Mutating a minibinder against an Asgard C_GCAxxG_C_C family protein

Target, a C_GCAxxG_C_C family protein from the Asgard group (possibly a single domain): MSDSSKNTCAARELMNGMKASCSQAIFATFGPYMGEKRVDVETCMKIASAFSGGINLTGNVCGALTGALMAIGLEFGDGNPMNPKVAEISTRLLEEFKAINGSILCQDLIQYDGAGTEVDLMKAFENGAFDKCLKYVEDVSRLLTTYIE

Starting minibinder, 92 residues: GEDIDDPEFLKEAYEIFLEEMGDNVKHQLPNITDEKLEELFLAMVRAEFDDEIIERRAKKEGMSKEEIYDQSQYRRFLKRILKRVKEKRKKQ

A model of the two together, with the target as the first chain:
Amino acid sequence: MSDSSKNTCAARELMNGMKASCSQAIFATFGPYMGEKRVDVETCMKIASAFSGGINLTGNVCGALTGALMAIGLEFGDGNPMNPKVAEISTRLLEEFKAINGSILCQDLIQYDGAGTEVDLMKAFENGAFDKCLKYVEDVSRLLTTYIE
Amino acid sequence: GEDIDDPEFLKEAYEIFLEEMGDNVKHQLPNITDEKLEELFLAMVRAEFDDEIIERRAKKEGMSKEEIYDQSQYRRFLKRILKRVKEKRKKQ
């Protein structure tokens, strides 16, 4: 039994406790176990910090996905910009997530077009815009686990 | 509950929220006023503890209230903030 199933719960718990953003939760949970030259948790938190809110609050690609793409790079990458394994796994993650959840963009997933500005966050909270973010983190964690096994 | 209807209780909760998260929020929202930050905190509390709002979210998502509680990334944090106010009042 691999430790990968424990990482699915761990990423959710980091975010659920407000200890990490979605991108930080995924990358700090999976990244330290990826590849031969391990990256520590603190470094993962630093690297992933700009990707929350769909890339720095702009509503672009979901932070759970960007966190996973960084982990995929660590596990399968060799530094070659044309690495076919990285491209294959990354494409599969994005396509499978989109099939489950309908979009890869934070703004679509939360159905709220003000990400990245001082938008009406009060209304976003009251309308439950963020209610599925833990689900998205779990979905990405589960998918990532299947790719590294 | 009745604690979330008490303005003085909520003010104490907001002060604890500021202690724990204020710098992080102001870093990400540098133009936010103290008044708007408090309004945001109160909206978060209502979203997680006001039954009418929770029922509306549950209906919108096709979920039970318990599922909304389990899916909310903020509820556990906010419960801890509110608990700290209650514990602080017992020590007085």

The site centred on the target's helical residues Leu121, Met122, Phe125 and Glu126, which faced binder helix 2. Binder helix 3 lay along target Glu126 to Lys132, while helices 4 and 5 reached Leu134 and the stretch from Arg12 to Met18. Nothing was measured at the bench: structures and effects on binding alike came from computation.

Each mutant was made from, and compared with, the best design so far, the incumbent. Mutations are always in the binder.

1. With Gln28→Arg in helix 1 and Arg76→Asn in helix 5, the modelled interaction got stronger, and this mutant became the incumbent. Gln28 had only grazed target Leu57, whereas the longer arginine lay against it. Arg76 had touched target Asn16 and formed a salt bridge with Glu13; asparagine gave up the bridge and hydrogen-bonded to Asn16. Binder Gln73 and Phe77 also gained contact with target Gly17. A shorter side chain may have let helix 5 settle against that loop, but neither mutation was tested alone.

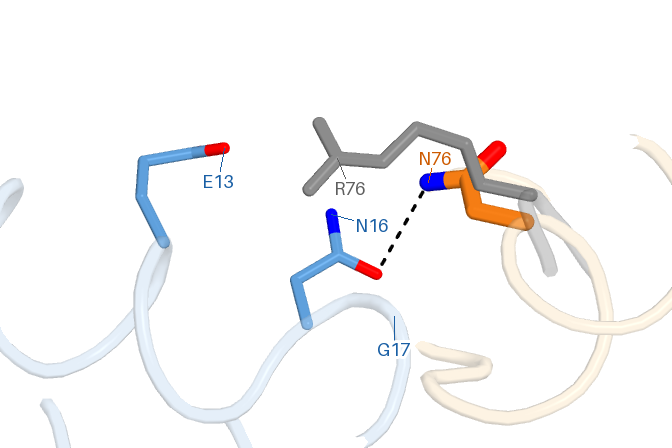
Arg76→Asn beside target Glu13, Asn16 and Gly17, with the old side chain gray, the new one orange and target residues blue. Here and below, any dashes link polar atoms that lie close in one sampled model; only those that persist from model to model count as bonds in the text.

2. Asp34→Glu in helix 2 left the modelled interaction about the same, and the incumbent stayed. Neither residue made a lasting contact with the target, so lengthening the side chain while keeping its charge presumably mattered little.

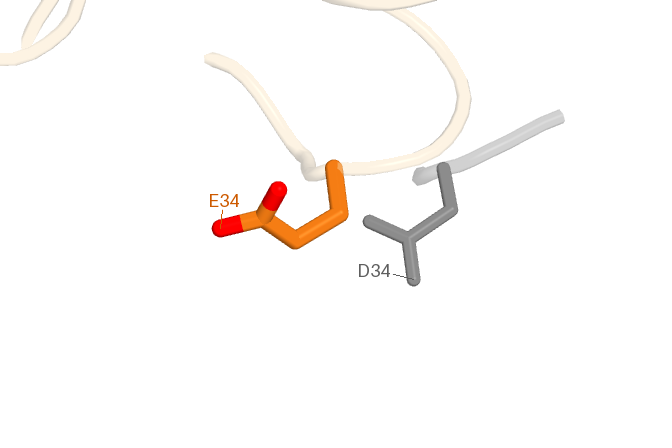
Asp34→Glu, with no target residue close enough to draw.

3. Arg46→Tyr in helix 2 was expected to give a weaker binder and was dropped. Arg46 had formed a salt bridge with target Glu126, which uncharged tyrosine could not replace. That may explain the loss, but the mutant could not be placed reliably on the target, so its contacts were unknown.

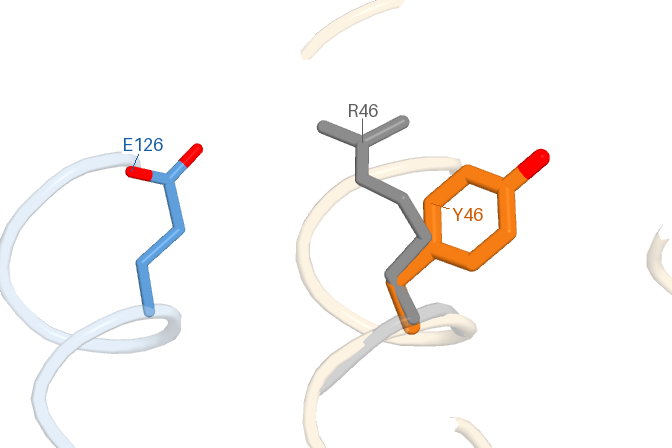
Arg46→Tyr next to target Glu126.

4. Leu40→Pro in helix 2 weakened the modelled interaction and was not kept. Leucine had nestled among target Leu121, Met122 and Phe125, and the mutant's binding position was uncertain. Proline offers less hydrophobic surface and lacks the backbone NH that a helix needs, so both packing and fold may have suffered.

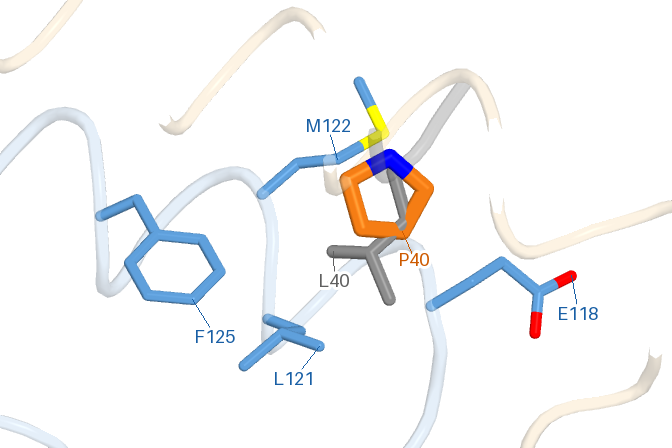
Leu40→Pro facing target Glu118, Leu121, Met122 and Phe125.

5. After Lys60→Leu in helix 3, the modelled interaction was weaker, so the incumbent stood. Lysine had hydrogen-bonded to the backbone of target Asn127. Leucine still touched that residue, but its side chain cannot donate a hydrogen bond. Binder Glu61 also ended up near the like-charged target Asp131, which may have added to the cost.

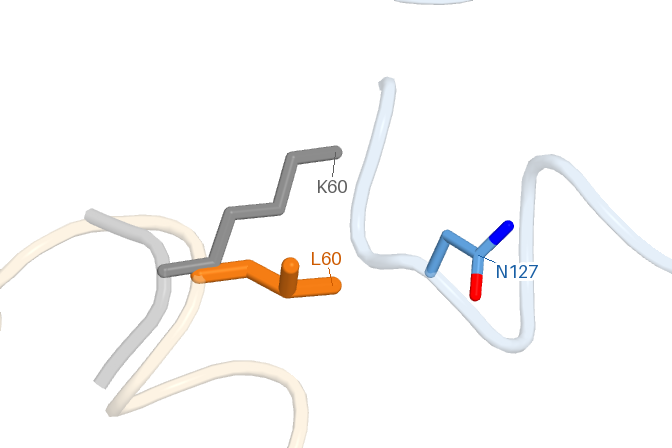
Lys60→Leu beside target Asn127.

6. The Arg57→His mutant, changed in helix 3, was expected to be a weaker binder and was set aside. Arginine had rested against target Gly128 and formed a salt bridge with Asp131. No dependable complex emerged, but histidine, shorter and mostly neutral, would probably struggle to maintain that pairing.

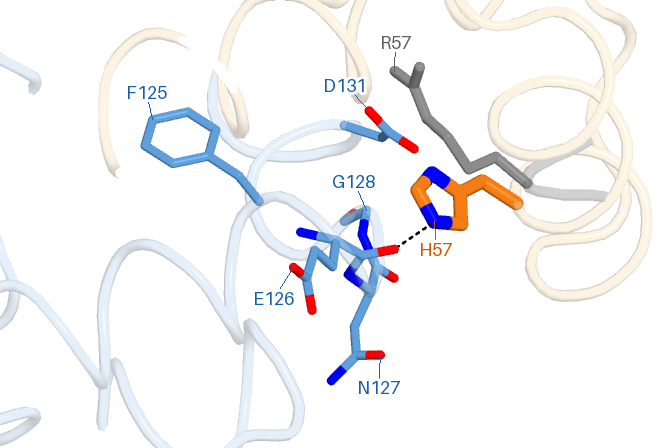
Arg57→His near target Phe125 to Gly128 and Asp131.

7. Ala43→Tyr in helix 2 made the modelled interaction weaker and was discarded. Alanine's methyl group had sat against target Met122. The mutant's placement was unclear; a plausible reading is that so close an approach left no room for an aromatic ring.

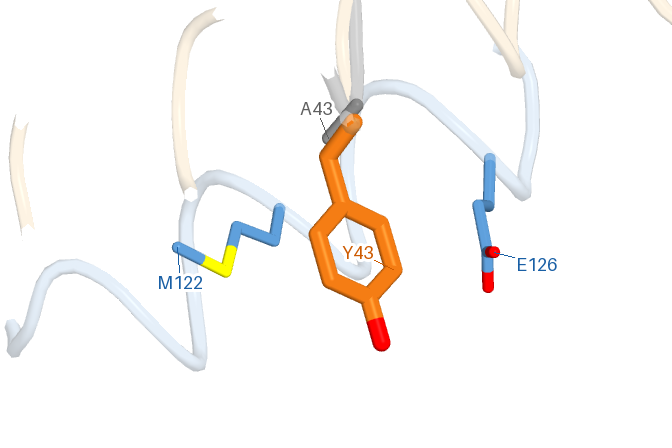
Ala43→Tyr opposite target Met122 and Glu126.

8. Combining Leu29→Phe, in the loop after helix 1, with Gln73→Pro in helix 5 gave what was expected to be a weaker binder, and neither was retained. Leu29 had brushed target Gly116 and Leu121. Gln73 had touched Met15 and Leu134 and shared a backbone-to-backbone hydrogen bond with Gly17. With two changes and no trustworthy complex, the loss could not be pinned on either.

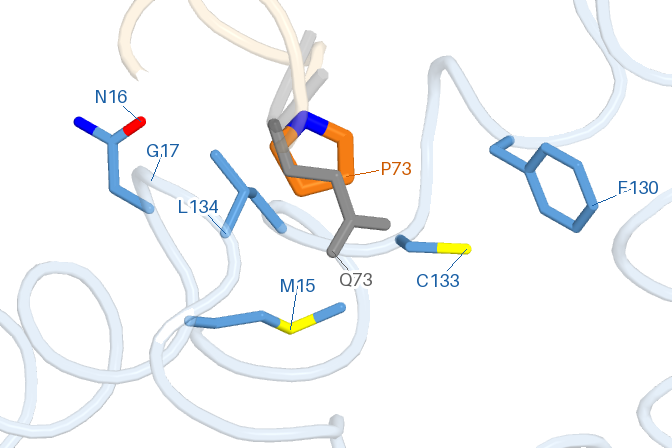
Gln73→Pro among target Met15, Asn16, Gly17 and Leu134.

9. Leu29→Phe and Gln73→Pro, joined by Lys36→Gly in helix 2, also weakened the modelled interaction, leaving the incumbent in place. Phe29 made fuller contact than leucine had, reaching target Leu57, Gly116 and Leu121. Pro73 kept the Gly17 bond and the Leu134 contact but lost Met15, and Gly36 retained only a trace of lysine's contact with Glu118. Binder Asn76 gained packing against target Asn16, and Arg80 a hydrogen bond to the Gly17 backbone. These mixed changes did not clearly explain the result.

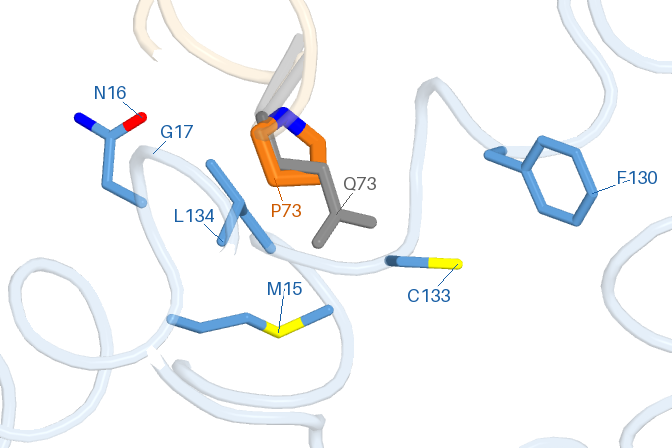
Gln73→Pro in the triple mutant, with target Met15, Asn16, Gly17 and Leu134.

10. For Leu40→Asp in helix 2, the modelled interaction got weaker, and the leucine stayed. The mutant had no well-defined position on the target. Burying a carboxylate against target Leu121, Met122 and Phe125 would be costly, and together with the proline result this suggested that the patch needed a sizeable hydrophobic partner.

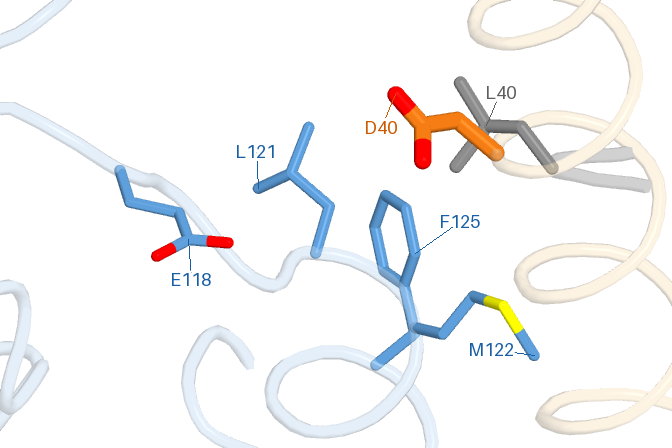
Leu40→Asp facing target Glu118, Leu121, Met122 and Phe125.

11. Asn24→Tyr in helix 1, Leu29→Phe in the following loop and Tyr74→Met in helix 5 together strengthened the modelled interaction, giving a new incumbent. Tyr24 just reached target Leu57, where asparagine had made no lasting contact. Phe29 lay against Thr117, Glu118 and Leu121, filling out leucine's marginal contact. Met74 kept tyrosine's contacts with Met18 and Phe125 but not Phe130.

Nearby, binder Gln71 took over target Leu134 from Gln73, which swapped its backbone-to-backbone bond for other hydrogen bonds to the Asn16 and Gly17 backbone. Binder Asp70 lost its backbone bond to target Arg12. Better hydrophobic packing may have driven the gain, though no single mutation could be credited.

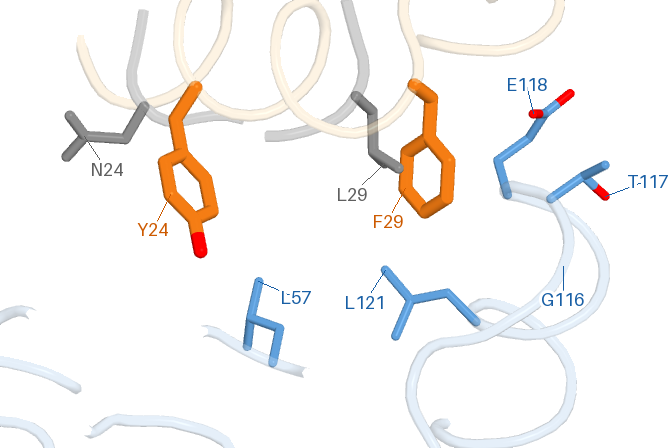
Leu29→Phe and Asn24→Tyr with target Leu57, Gly116, Thr117, Glu118 and Leu121.

12. On its own, Lys36→Gly in helix 2 was expected to make a stronger binder, and it was carried forward. Lysine had leaned on target Glu118 without forming a salt bridge; glycine only skimmed Glu118 and Met122. The contacts offered no clear reason for the gain, although removing a long side chain might have eased crowding.

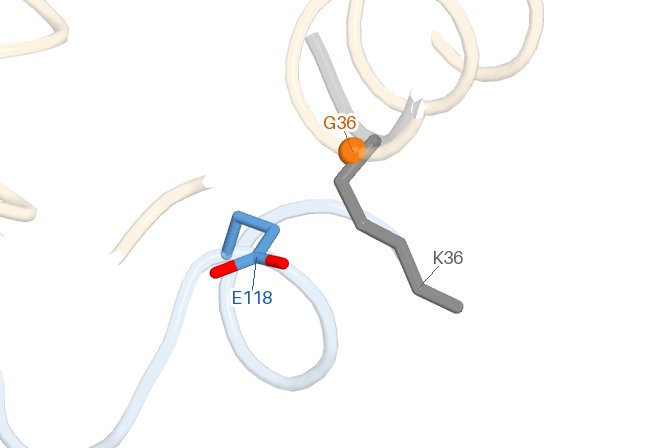
Lys36→Gly beside target Glu118.

13. The modelled interaction got stronger with Glu61→Ala in helix 3, which joined the incumbent. Glutamate had lain against target Lys132 and formed a salt bridge with it, whereas alanine hardly reached it. Exposed salt bridges often contribute little, and removing a negative charge near target Asp131 may have outweighed the loss.

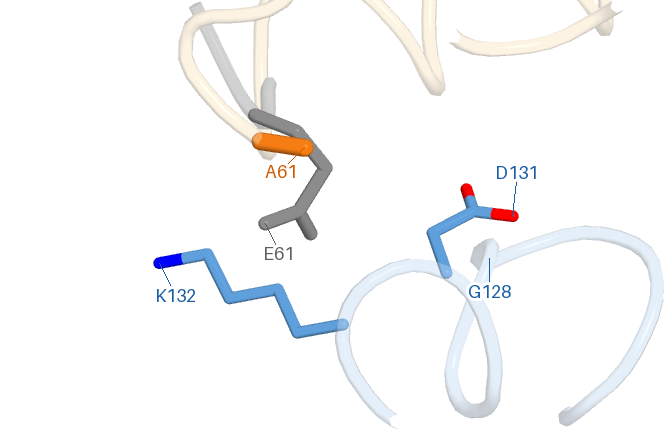
Glu61→Ala near target Gly128, Asp131 and Lys132.

14. Arg28→Tyr in helix 1, Arg57→Leu in helix 3 and Met74→Phe in helix 5 made the modelled interaction far weaker, and all were dropped. Arg28 had touched target Leu57 and hydrogen-bonded to Tyr112, Arg57 had paired with Asp131, and Met74 had contacted Met18 and Phe125. The mutant could not be positioned with confidence. Losing the Asp131 salt bridge was one suspect, given the histidine result, but the effects could not be separated.

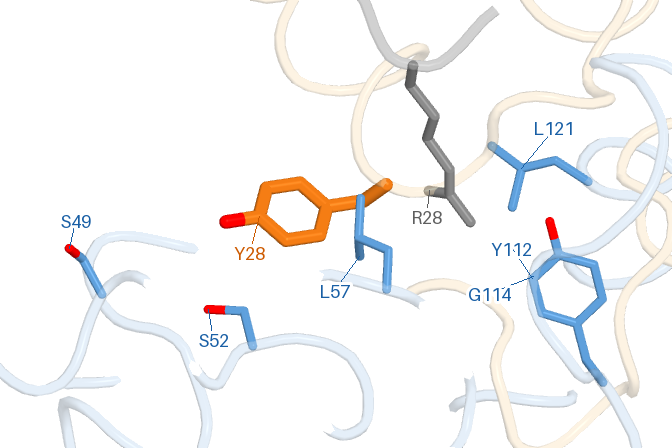
Arg28→Tyr, overlaid on the earlier design's pose, near target Leu57, Tyr112, Gly114 and Leu121.

15. Gln71→Asp in helix 4 was expected to yield a far weaker binder and was rejected. Aspartate kept glutamine's contact with target Leu134 and added a salt bridge to Arg12. Binder Arg46 regained its bridge to target Glu126, while Arg80 lost its bond to the Gly17 backbone. Those contacts did not account for so large a drop. Placing a negative charge against hydrophobic Leu134, with Asp131 nearby, may have been the problem.

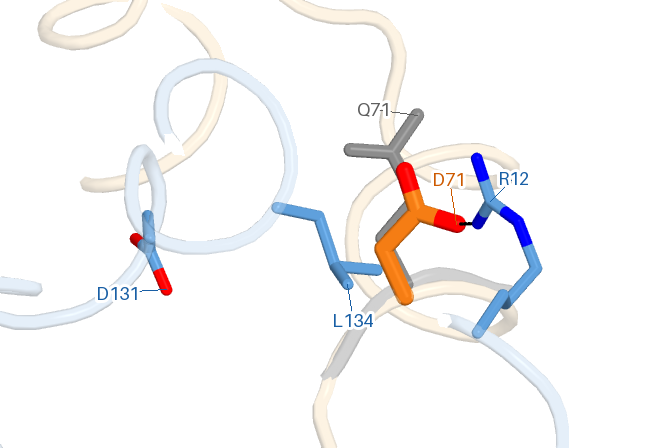
Gln71→Asp among target Arg12, Asp131 and Leu134.

16. Tested alone, Gln73→Pro in helix 5 left the modelled interaction essentially unchanged and was not adopted. Proline kept glutamine's contact with target Met15 and added Met18 and Leu134, while binder Arg80 lost its bond to Gly17. These changes may have cancelled out. Proline is often tolerated at the start of a helix, as it was here, so it was not necessarily to blame in mutants 8 and 9.

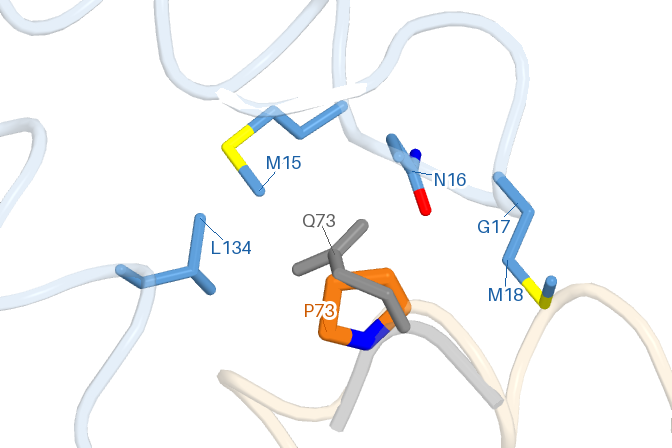
Gln73→Pro with target Met15 to Met18 and Leu134.

17. With Arg46→Glu in helix 2, Arg57→Tyr in helix 3 and Gln71→Asn in helix 4, the modelled interaction became far weaker, and the incumbent held. Arg46 had no lasting contact by then, but glutamate there could have repelled target Glu126. Tyrosine could not reproduce the salt bridge to Asp131, and asparagine shortened the side chain touching Leu134. No reliable complex was obtained, so each remained only a possible cause.

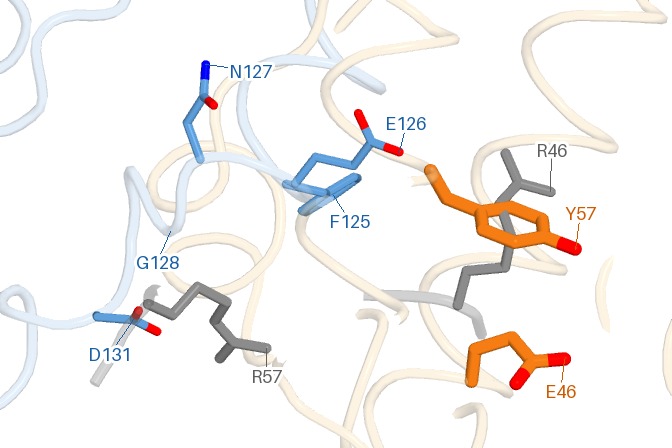
Arg57→Tyr and Arg46→Glu, overlaid on the earlier design's pose, near target Phe125 to Gly128 and Asp131.

The best design overall was mutant 13, carrying Asn24→Tyr, Gln28→Arg, Leu29→Phe, Lys36→Gly, Glu61→Ala, Tyr74→Met and Arg76→Asn. It was expected to be a far stronger binder than the start, and its interface was predicted with confidence.

Final sequence: GEDIDDPEFLKEAYEIFLEEMGDYVKHRFPNITDEGLEELFLAMVRAEFDDEIIERRAKKAGMSKEEIYDQSQMRNFLKRILKRVKEKRKKQ

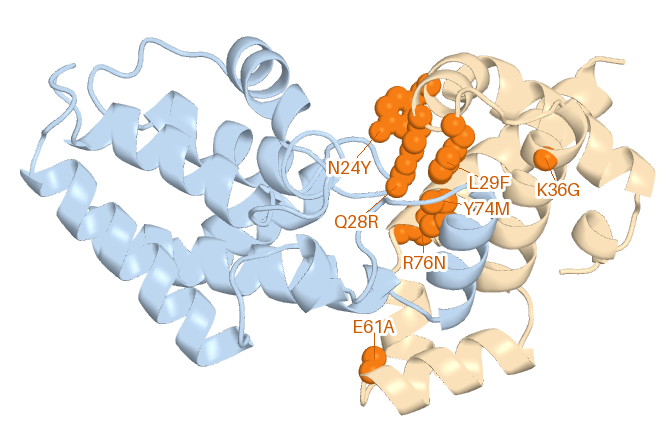
The final complex, with the target pale blue, the binder pale orange and side chains that differ from the start as orange spheres.

For this target, the predictions favored a hydrophobic centre: binder Leu40 against target Leu121, Met122 and Phe125, with a small Ala43 beside it. Binder Met44, Ala47, Met74 and Phe77 completed the packing around target Phe125 and Met18. Along helix 3, they favored Arg57 to pair with target Asp131 and Lys60 to donate a hydrogen bond to the Asn127 backbone. Arg28, Phe29 and Asn76 served the edges, near target Leu57, Leu121 and Asn16 respectively, although they and Met74 arrived only in combinations.

The predictions also preferred glycine at binder position 36, alanine at 61 and neutral glutamine at 71. They argued against proline or aspartate at 40, bulk at 43, tyrosine at 46, aspartate at 71 and any tested replacement of Arg57 or Lys60. Salt bridges needed judging individually: a design could lose one and be predicted to bind better, or gain some and be predicted to bind far worse.